# Redesigning a minibinder for a lysozyme inhibitor

The target is a lysozyme inhibitor from Pseudomonadota: MRKTLIRAAAIGASALIAVSFAHAEKKPSKKKAAAAAAAPAPASPEQLEAAERVHIGESQCEYKQSVDLAHNATYPGYVDLTYGKRKYLMKPVLSGTGAMRLEDVRGETLYLQIANKSMLMNVKSGQRMVDDCVHAKQREVADALKAAATNN

The starting binder: RRDRRELMRIIMQQFRQYAEIFAEEMDLFRRADDPRDRRRVMRFLIELMRDMMEMMREFMRIMRRMMRDD

The two are predicted to dock like this:
Amino acid sequence: MRKTLIRAAAIGASALIAVSFAHAEKKPSKKKAAAAAAAPAPASPEQLEAAERVHIGESQCEYKQSVDLAHNATYPGYVDLTYGKRKYLMKPVLSGTGAMRLEDVRGETLYLQIANKSMLMNVKSGQRMVDDCVHAKQREVADALKAAATNN
Amino acid sequence: RRDRRELMRIIMQQFRQYAEIFAEEMDLFRRADDPRDRRRVMRFLIELMRDMMEMMREFMRIMRRMMRDD
């Protein structure tokens, strides 16, 4: 056991070389760690219940666009929104009227699901990013309203 | 005639849903400190108001059709 301390001094010289190597490596990885650090708050019971009522899957939107919603596998009670090449982590909030509000955890977008359609909003500009998104569960209501709008 | 009453209930449900969202965005507008953020939220409020006005027009069309068919 006491002879191990003498060998530890030789290991100490090797540690100086490892420190130099580790210093060169640290700069590249720090940017990746910072990008991955934005874990959302744990979902409340209300958020978990709201997430179960989100219309999961693809919605067909105006101009041949689409929005896809999927439950987040890592963060229960959160929903992944995919729009083209863009992906957002959404916090669902269910209202007393049954409107579903999906709030981007980074505060960039808002997705609204109501009885007949959904829309994606840019929160910073106040403009719609895509409108007239219809999920299969909204299609019956959407078709009924469209038929009424023809006003035959 | 029953189908038209159901459509009016659906439109009123939509209107209530939009009205709730409008109220939430109005609260954000009142709390916003940056004038640029206030203008951006105001633009969104205007878009919601247009949707709510169109829903009311659809409701009135259905109501007039019901009155005509009685």

All structures and outcomes here are computed predictions, untested by experiment.

## 1. Positions 25 and 47

Would changing the binder's Glu25 to Arg and Glu47 to Phe be worthwhile? Not especially; predicted binding barely moves, so the starting design remains the current lead. Salt bridges to target Arg101 and Arg128 disappear, perhaps offset by Phe47 settling against target Met119 and Arg128.

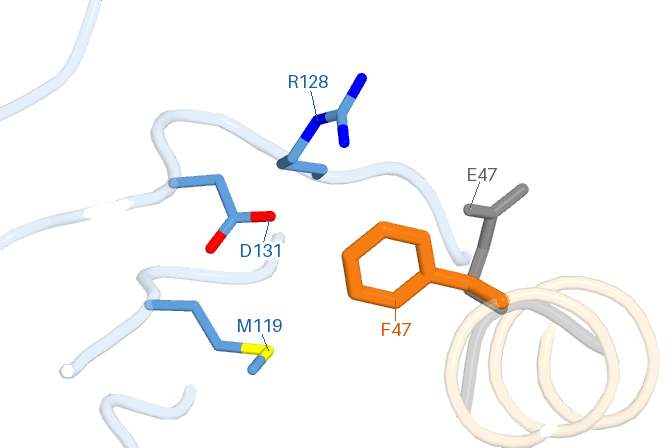
Glu47 to Phe, with the old side chain gray, the new one orange, and target Met119, Arg128 and Asp131 blue. Throughout, dashed lines are the polar contacts of just the one model drawn; some don't hold up in repeat predictions, and the text doesn't count them.

## 2. Position 44

Does Phe44 to Asn improve recognition of the target? Yes, modelled recognition improves, making this the current lead. Phenylalanine lay against target Leu110 and Met121. In a shifted pose, asparagine touches target Arg128 and hydrogen-bonds to the Gly126 backbone, a bond the ring could not offer and a plausible source of the gain.

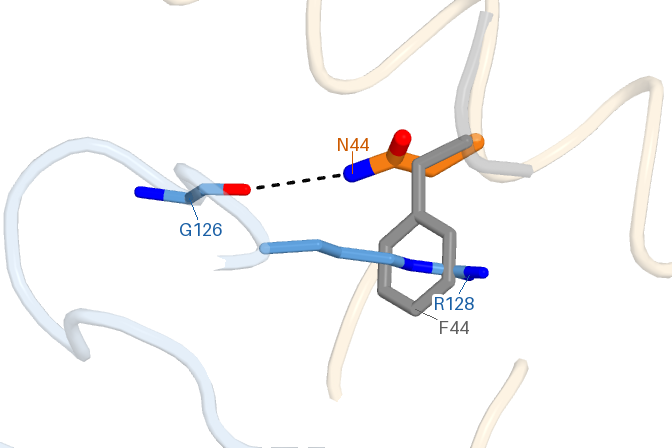
Phe44 to Asn near target Gly126 and Arg128, with the old binder overlaid on the new pose.

## 3. Positions 20, 22 and 65

Are Glu20 to Ile, Phe22 to Asp and Arg65 to Lys beneficial together? No, they are predicted to be detrimental. No reliable pose emerges, but isoleucine cannot reproduce Glu20's hydrogen bonds to target Ser95 and Thr97 or its salt bridge to Arg101, which may contribute.

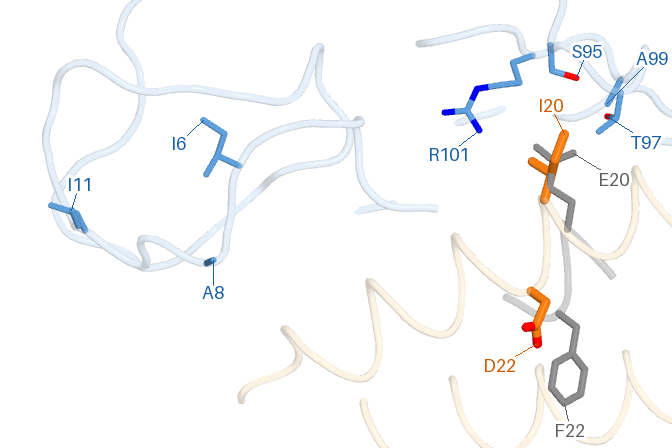
Glu20 to Ile and Phe22 to Asp, with target Ser95, Thr97 and Arg101.

## 4. Positions 31 and 37

Quick check on Arg31 to Glu with Asp37 to Ala: gain, loss or wash? A predicted wash, so neither is kept. A hydrogen bond to the target's Val123 backbone goes and contact with its Ser125 fades, suggesting both are dispensable.

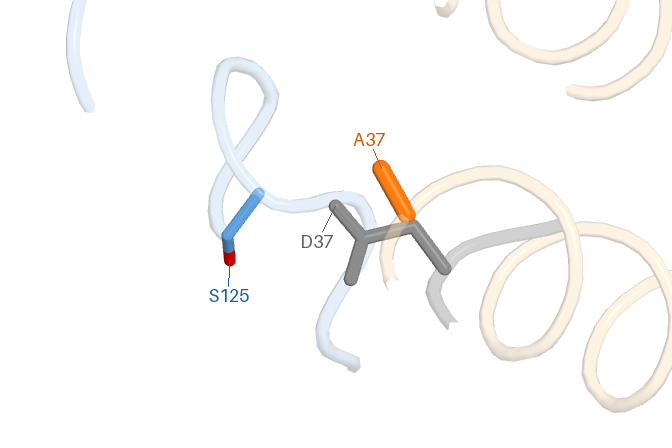
Asp37 to Ala beside target Ser125.

## 5. Positions 22 and 25

Would a variant with Phe22 to Tyr and Glu25 to Pro lose grip? Yes, its grip is expected to loosen. The pose shifts, and position 25 trades a salt bridge with target Arg128 for contact with Met121 and Gly126. Proline may also strain the binder's first helix.

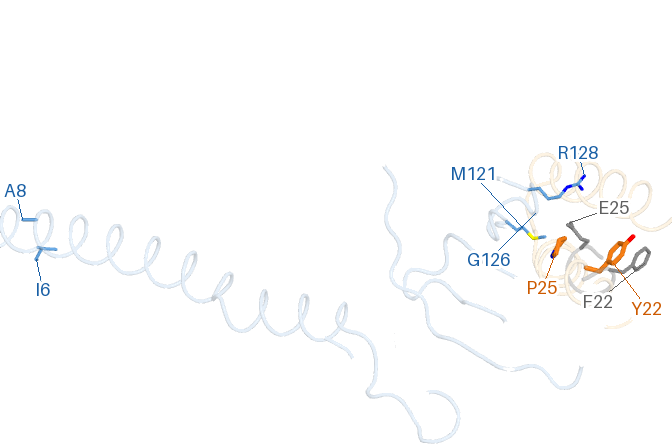
Glu25 to Pro and Phe22 to Tyr, with target Met121, Gly126 and Arg128.

## 6. Position 22

Does Phe22 to Pro leave binding intact? No, it impairs predicted binding. Neither residue steadily touches the target, yet the pose moves and binder Glu25 loses its bridge to target Arg128. Proline, lacking a backbone amide hydrogen, probably distorts the helix.

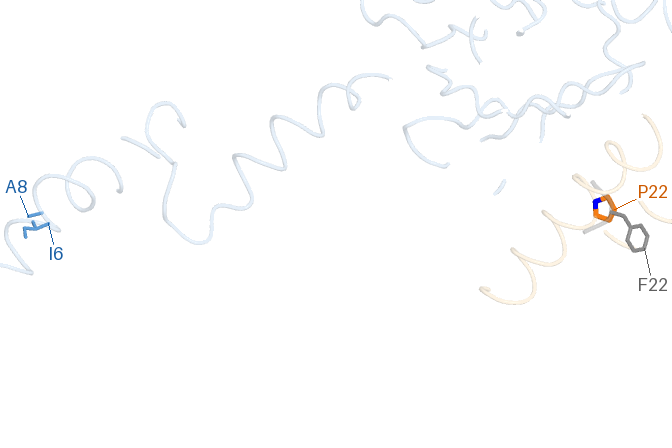
Phe22 to Pro, with target Ile6 and Ala8.

## 7. Positions 18 and 61

Would Tyr18 to Gly and Arg61 to Phe be worth keeping? No, computed binding declines. Position 18 loses contact with target Ile114, while position 61 moves from target Ala149 to Asn152. Glycine may both uncover a hydrophobic patch and loosen the helix.

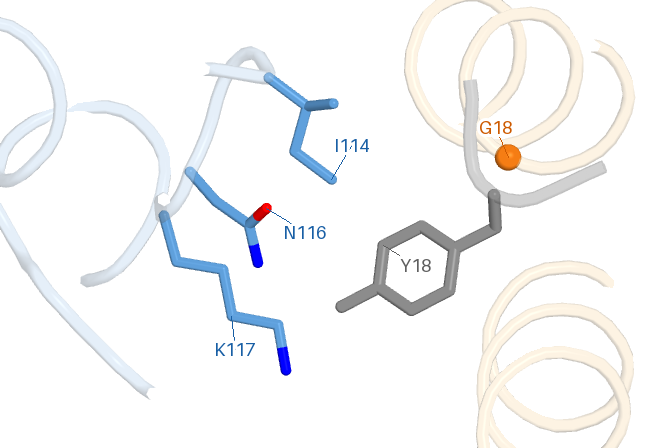
Tyr18 to Gly near target Ile114, Asn116 and Lys117.

## 8. Positions 20 and 44

Do Glu20 to Trp and Asn44 to Trp improve recognition? No, predicted recognition worsens, and the binder cannot be placed with confidence. Bulky rings probably suit neither site, where smaller polar groups bonded to target Ser95, Thr97 and Gly126.

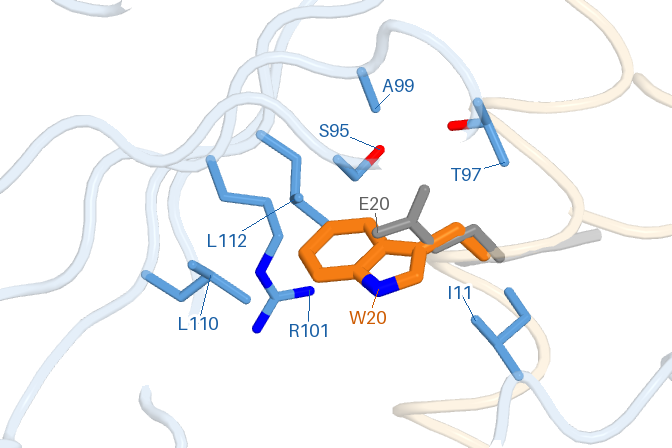
Glu20 to Trp, overlaid on the earlier pose, near target Ser95, Thr97 and Arg101.

## 9. Positions 13 and 17

Can Gln13 to Tyr with Gln17 to Leu be called beneficial? No, the pair is strongly detrimental in the model, leaving no trustworthy pose. Both glutamines hydrogen-bonded to the target's Thr97 backbone, and Gln17 also to its Ala115 backbone. Losing these amides likely removes an anchor.

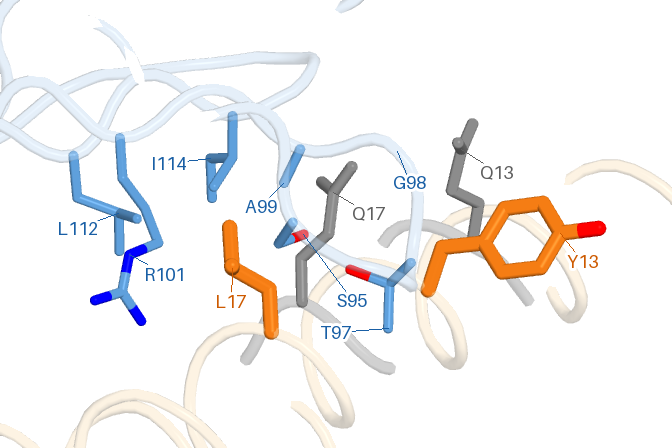
Gln17 to Leu and Gln13 to Tyr, with target Thr97, Ala99 and Ile114.

## 10. Positions 28 and 40

Leu28 to Gln plus Arg40 to Thr: gain, loss or wash? A large predicted gain, and this becomes the current lead. Leu28 rested on target Met121 and Val123, whereas Gln28 hydrogen-bonds to the Val123 backbone. Thr40 gives up arginine's bond to target Ser125 but still touches Gln127. Loops often leave backbone groups free for an amide to pair with, though either change could drive the gain.

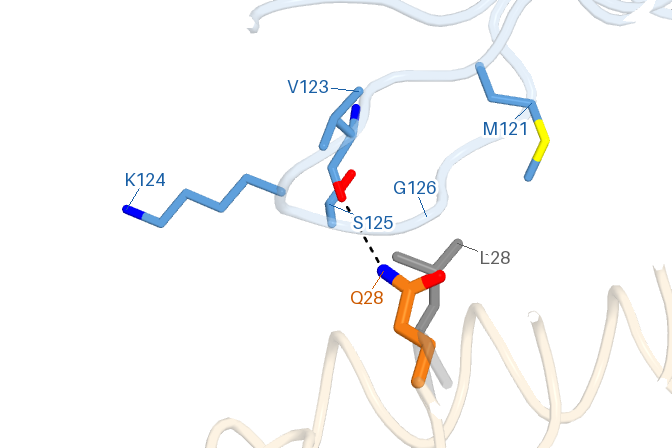
Leu28 to Gln beside target Met121 and Val123 through Gly126.

## 11. Positions 16, 17 and 21

Would Arg16 to Asp, Gln17 to Met and Ile21 to Pro cost the binder its grip? Yes, its modelled grip loosens sharply. Met17 occupies glutamine's site without the hydrogen bonds to target Thr97 and Ala115, and Asp16 only grazes Thr97. A mid-helix proline may compound those losses.

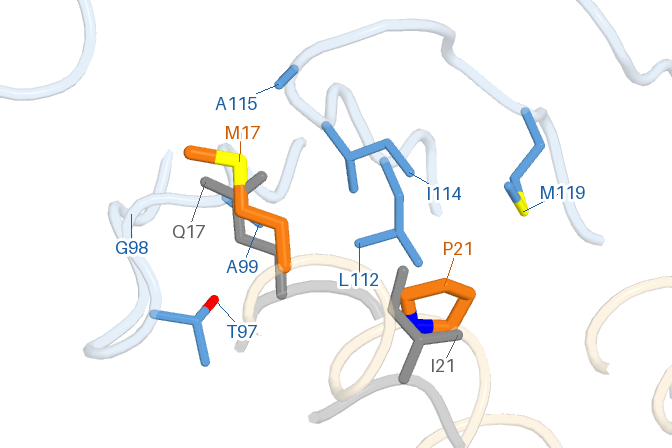
Gln17 to Met and Ile21 to Pro, with target Thr97, Leu112, Ala115 and Met119.

## 12. Position 58

Does Glu58 to Ile leave binding intact? No, predicted binding suffers. This second-helix position still touches target Leu145 but loses its hydrogen bond to the Lys146 backbone, which may explain the drop.

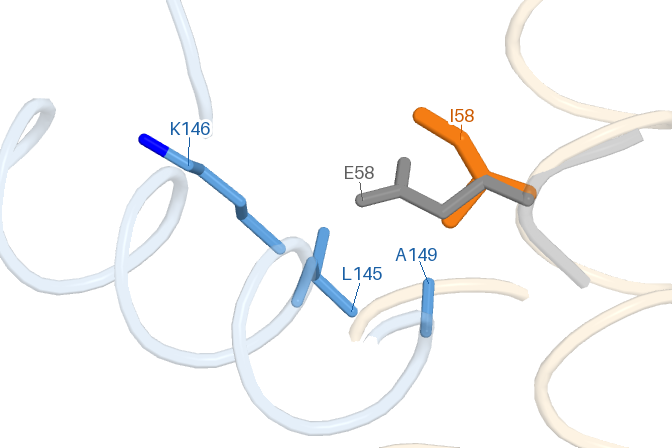
Glu58 to Ile near target Leu145, Lys146 and Ala149.

## 13. Position 58 again

Would Glu58 to Lys be worth adopting? No, binding is expected to decline. Lysine touches target Ala149, keeping neither the Leu145 contact nor the Lys146 bond. Glutamate's bond seems useful in the current lead.

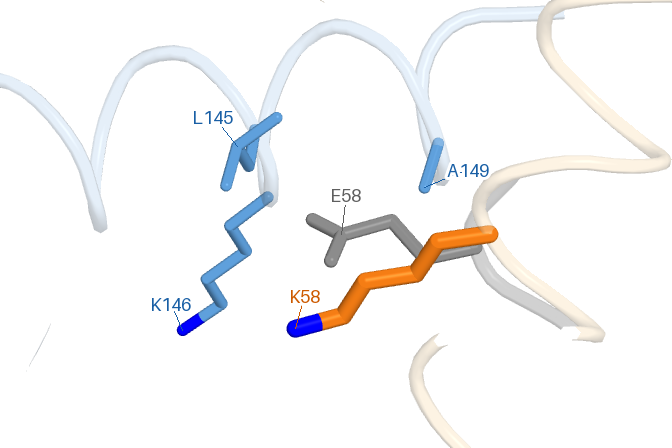
Glu58 to Lys near target Leu145, Lys146 and Ala149.

## 14. Positions 2 and 24

Do Arg2 to Phe and Glu24 to Ile confer better recognition? Yes, computed recognition improves, and both are carried forward. Phe2 reaches target Val141 and Ala144, where arginine had no lasting contact. Ile24 exchanges a salt bridge with target Arg101 for contact with Leu110 and Leu112, while binder Glu20 takes over the bridge. Both changes match hydrophobic surfaces, so either may help.

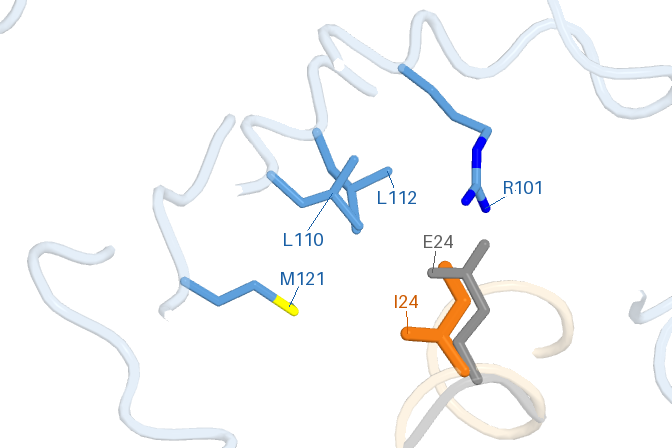
Glu24 to Ile near target Arg101, Leu110 and Leu112, with the old binder overlaid on the new pose.

## 15. Positions 25, 27 and 62

Do Glu25 to Asp, Asp27 to Asn and Ile62 to Leu benefit engagement? No, they are predicted to be inconsequential and are not kept. The chemistry changes little: Asp25 still pairs with target Arg128, Leu62 still meets target Ala148, and position 27 stays off the interface.

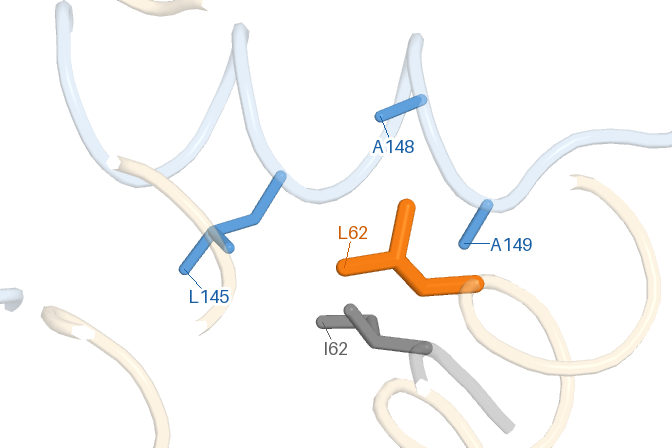
Ile62 to Leu near target Leu145, Ala148 and Ala149.

## 16. Positions 31, 37 and 48

Arg31 to Lys, Asp37 to His and Leu48 to Lys: gain, loss or wash? A predicted loss. His37 bonds to the target's Ser125 backbone and Lys48 pairs with target Asp131, but that lysine also sits near the target's positive Lys117 and Arg128. Repulsion may outweigh the gains, especially as binder Glu25 and Asn44 lose their bonds to target Arg128 and Gly126, respectively.

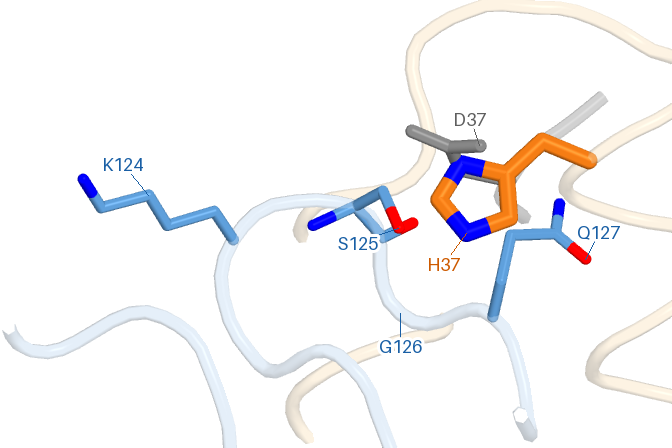
Asp37 to His beside target Lys124 through Gln127.

## 17. Positions 18, 51 and 63

Would a variant with Tyr18 to His, Asp51 to Tyr and Met63 to Ile lose grip? No, its expected grip is about the same, and the current lead stays. His18 only brushes target Ile114, and position 51 loses its salt bridge to target Lys117. New contacts with the target's Glu140, Leu145 and Ala148 may compensate.

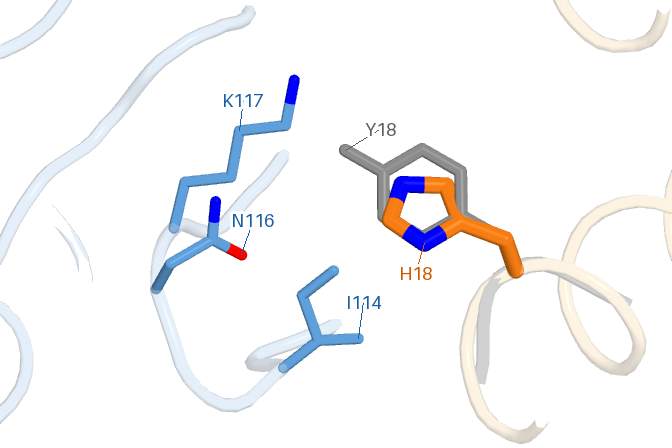
Tyr18 to His near target Ile114, Asn116 and Lys117.

## 18. Positions 14, 55 and 67

Do Gln14 to Val, Met55 to Leu and Met67 to Glu leave binding intact? Yes, and predicted binding improves, so all three join the current lead. Val14 replaces a hydrogen bond to target Asn116 with packing against Asn116 and Leu145. Leu55 grazes that same leucine, while Glu67 makes no steady contact. Better hydrophobic cover of target Leu145 is one possible explanation.

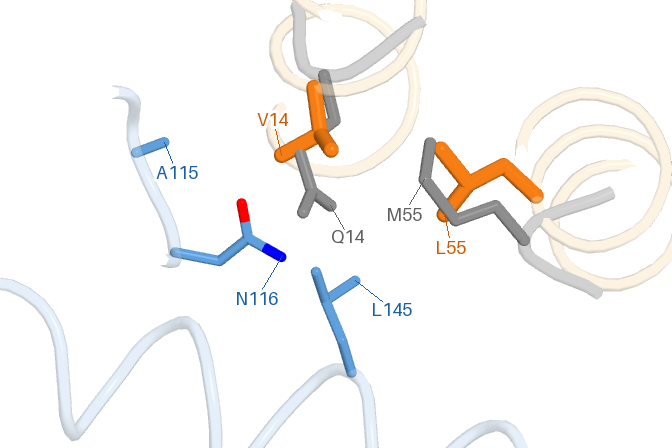
Gln14 to Val and Met55 to Leu, with target Ala115, Asn116 and Leu145.

## 19. Positions 18, 25 and 58

Would Tyr18 to Leu, Glu25 to Gln and Glu58 to Ile be worth keeping? Yes, modelled binding improves, and all are kept. Leu18 retains contact with target Ile114. Gln25 swaps a salt bridge for hydrogen bonds to target Arg128 and the Gly126 backbone, and also touches Met121.

Ile58 lies against target Ala148 and Ala149. This change hurt on its own in variant 12, but Glu58 has since lost its bond to target Lys146. Replacing it may now cost less, or the other changes may cover the cost.

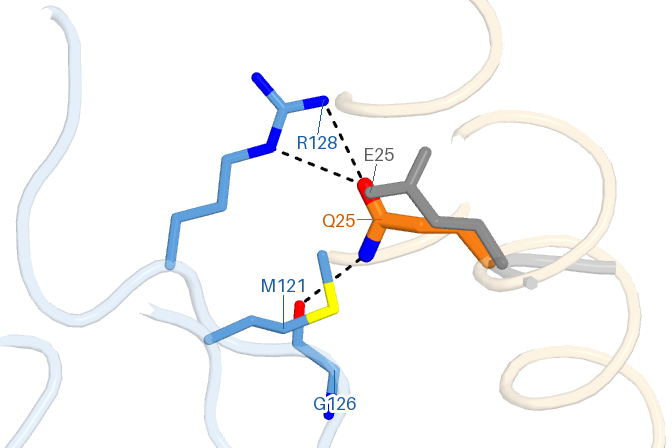
Glu25 to Gln near target Met121, Gly126 and Arg128.

## What the predictions favor

Variant 19 is the best design overall, predicted to bind far better than the start: RFDRRELMRIIMQVFRQLAEIFAIQMDQFRRADDPRDRRTVMRNLIELMRDMMELMRIFMRIMRRMERDD

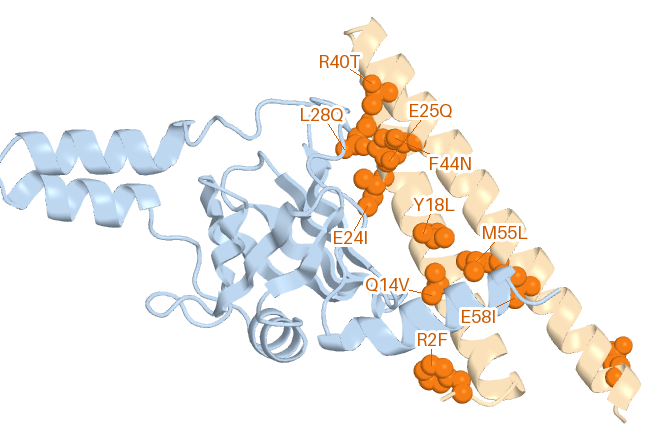
The final complex, with the target pale blue, the binder pale orange, and side chains that differ from the start as orange spheres.

The predictions favor two polar anchors on the binder's first helix: Gln17 for the backbone of target Thr97 and Ala115, and Glu20 for target Ser95, Thr97 and Arg101. Around them, aliphatic side chains at binder positions 18, 21 and 24 cover the target's hydrophobic strands, while Phe2, Val14 and Ile58 meet its helical surface.

Along the target loop from Val123 to Arg128, the models prefer neutral amides that can bond to backbone, at binder positions 25, 28 and 44. Only Asn44 is supported by a change made alone.

They disfavor proline or glycine within the first helix, hydrophobic replacements for the polar anchors, and added positive charge near target Lys117 and Arg128, although most of that evidence comes from combined changes.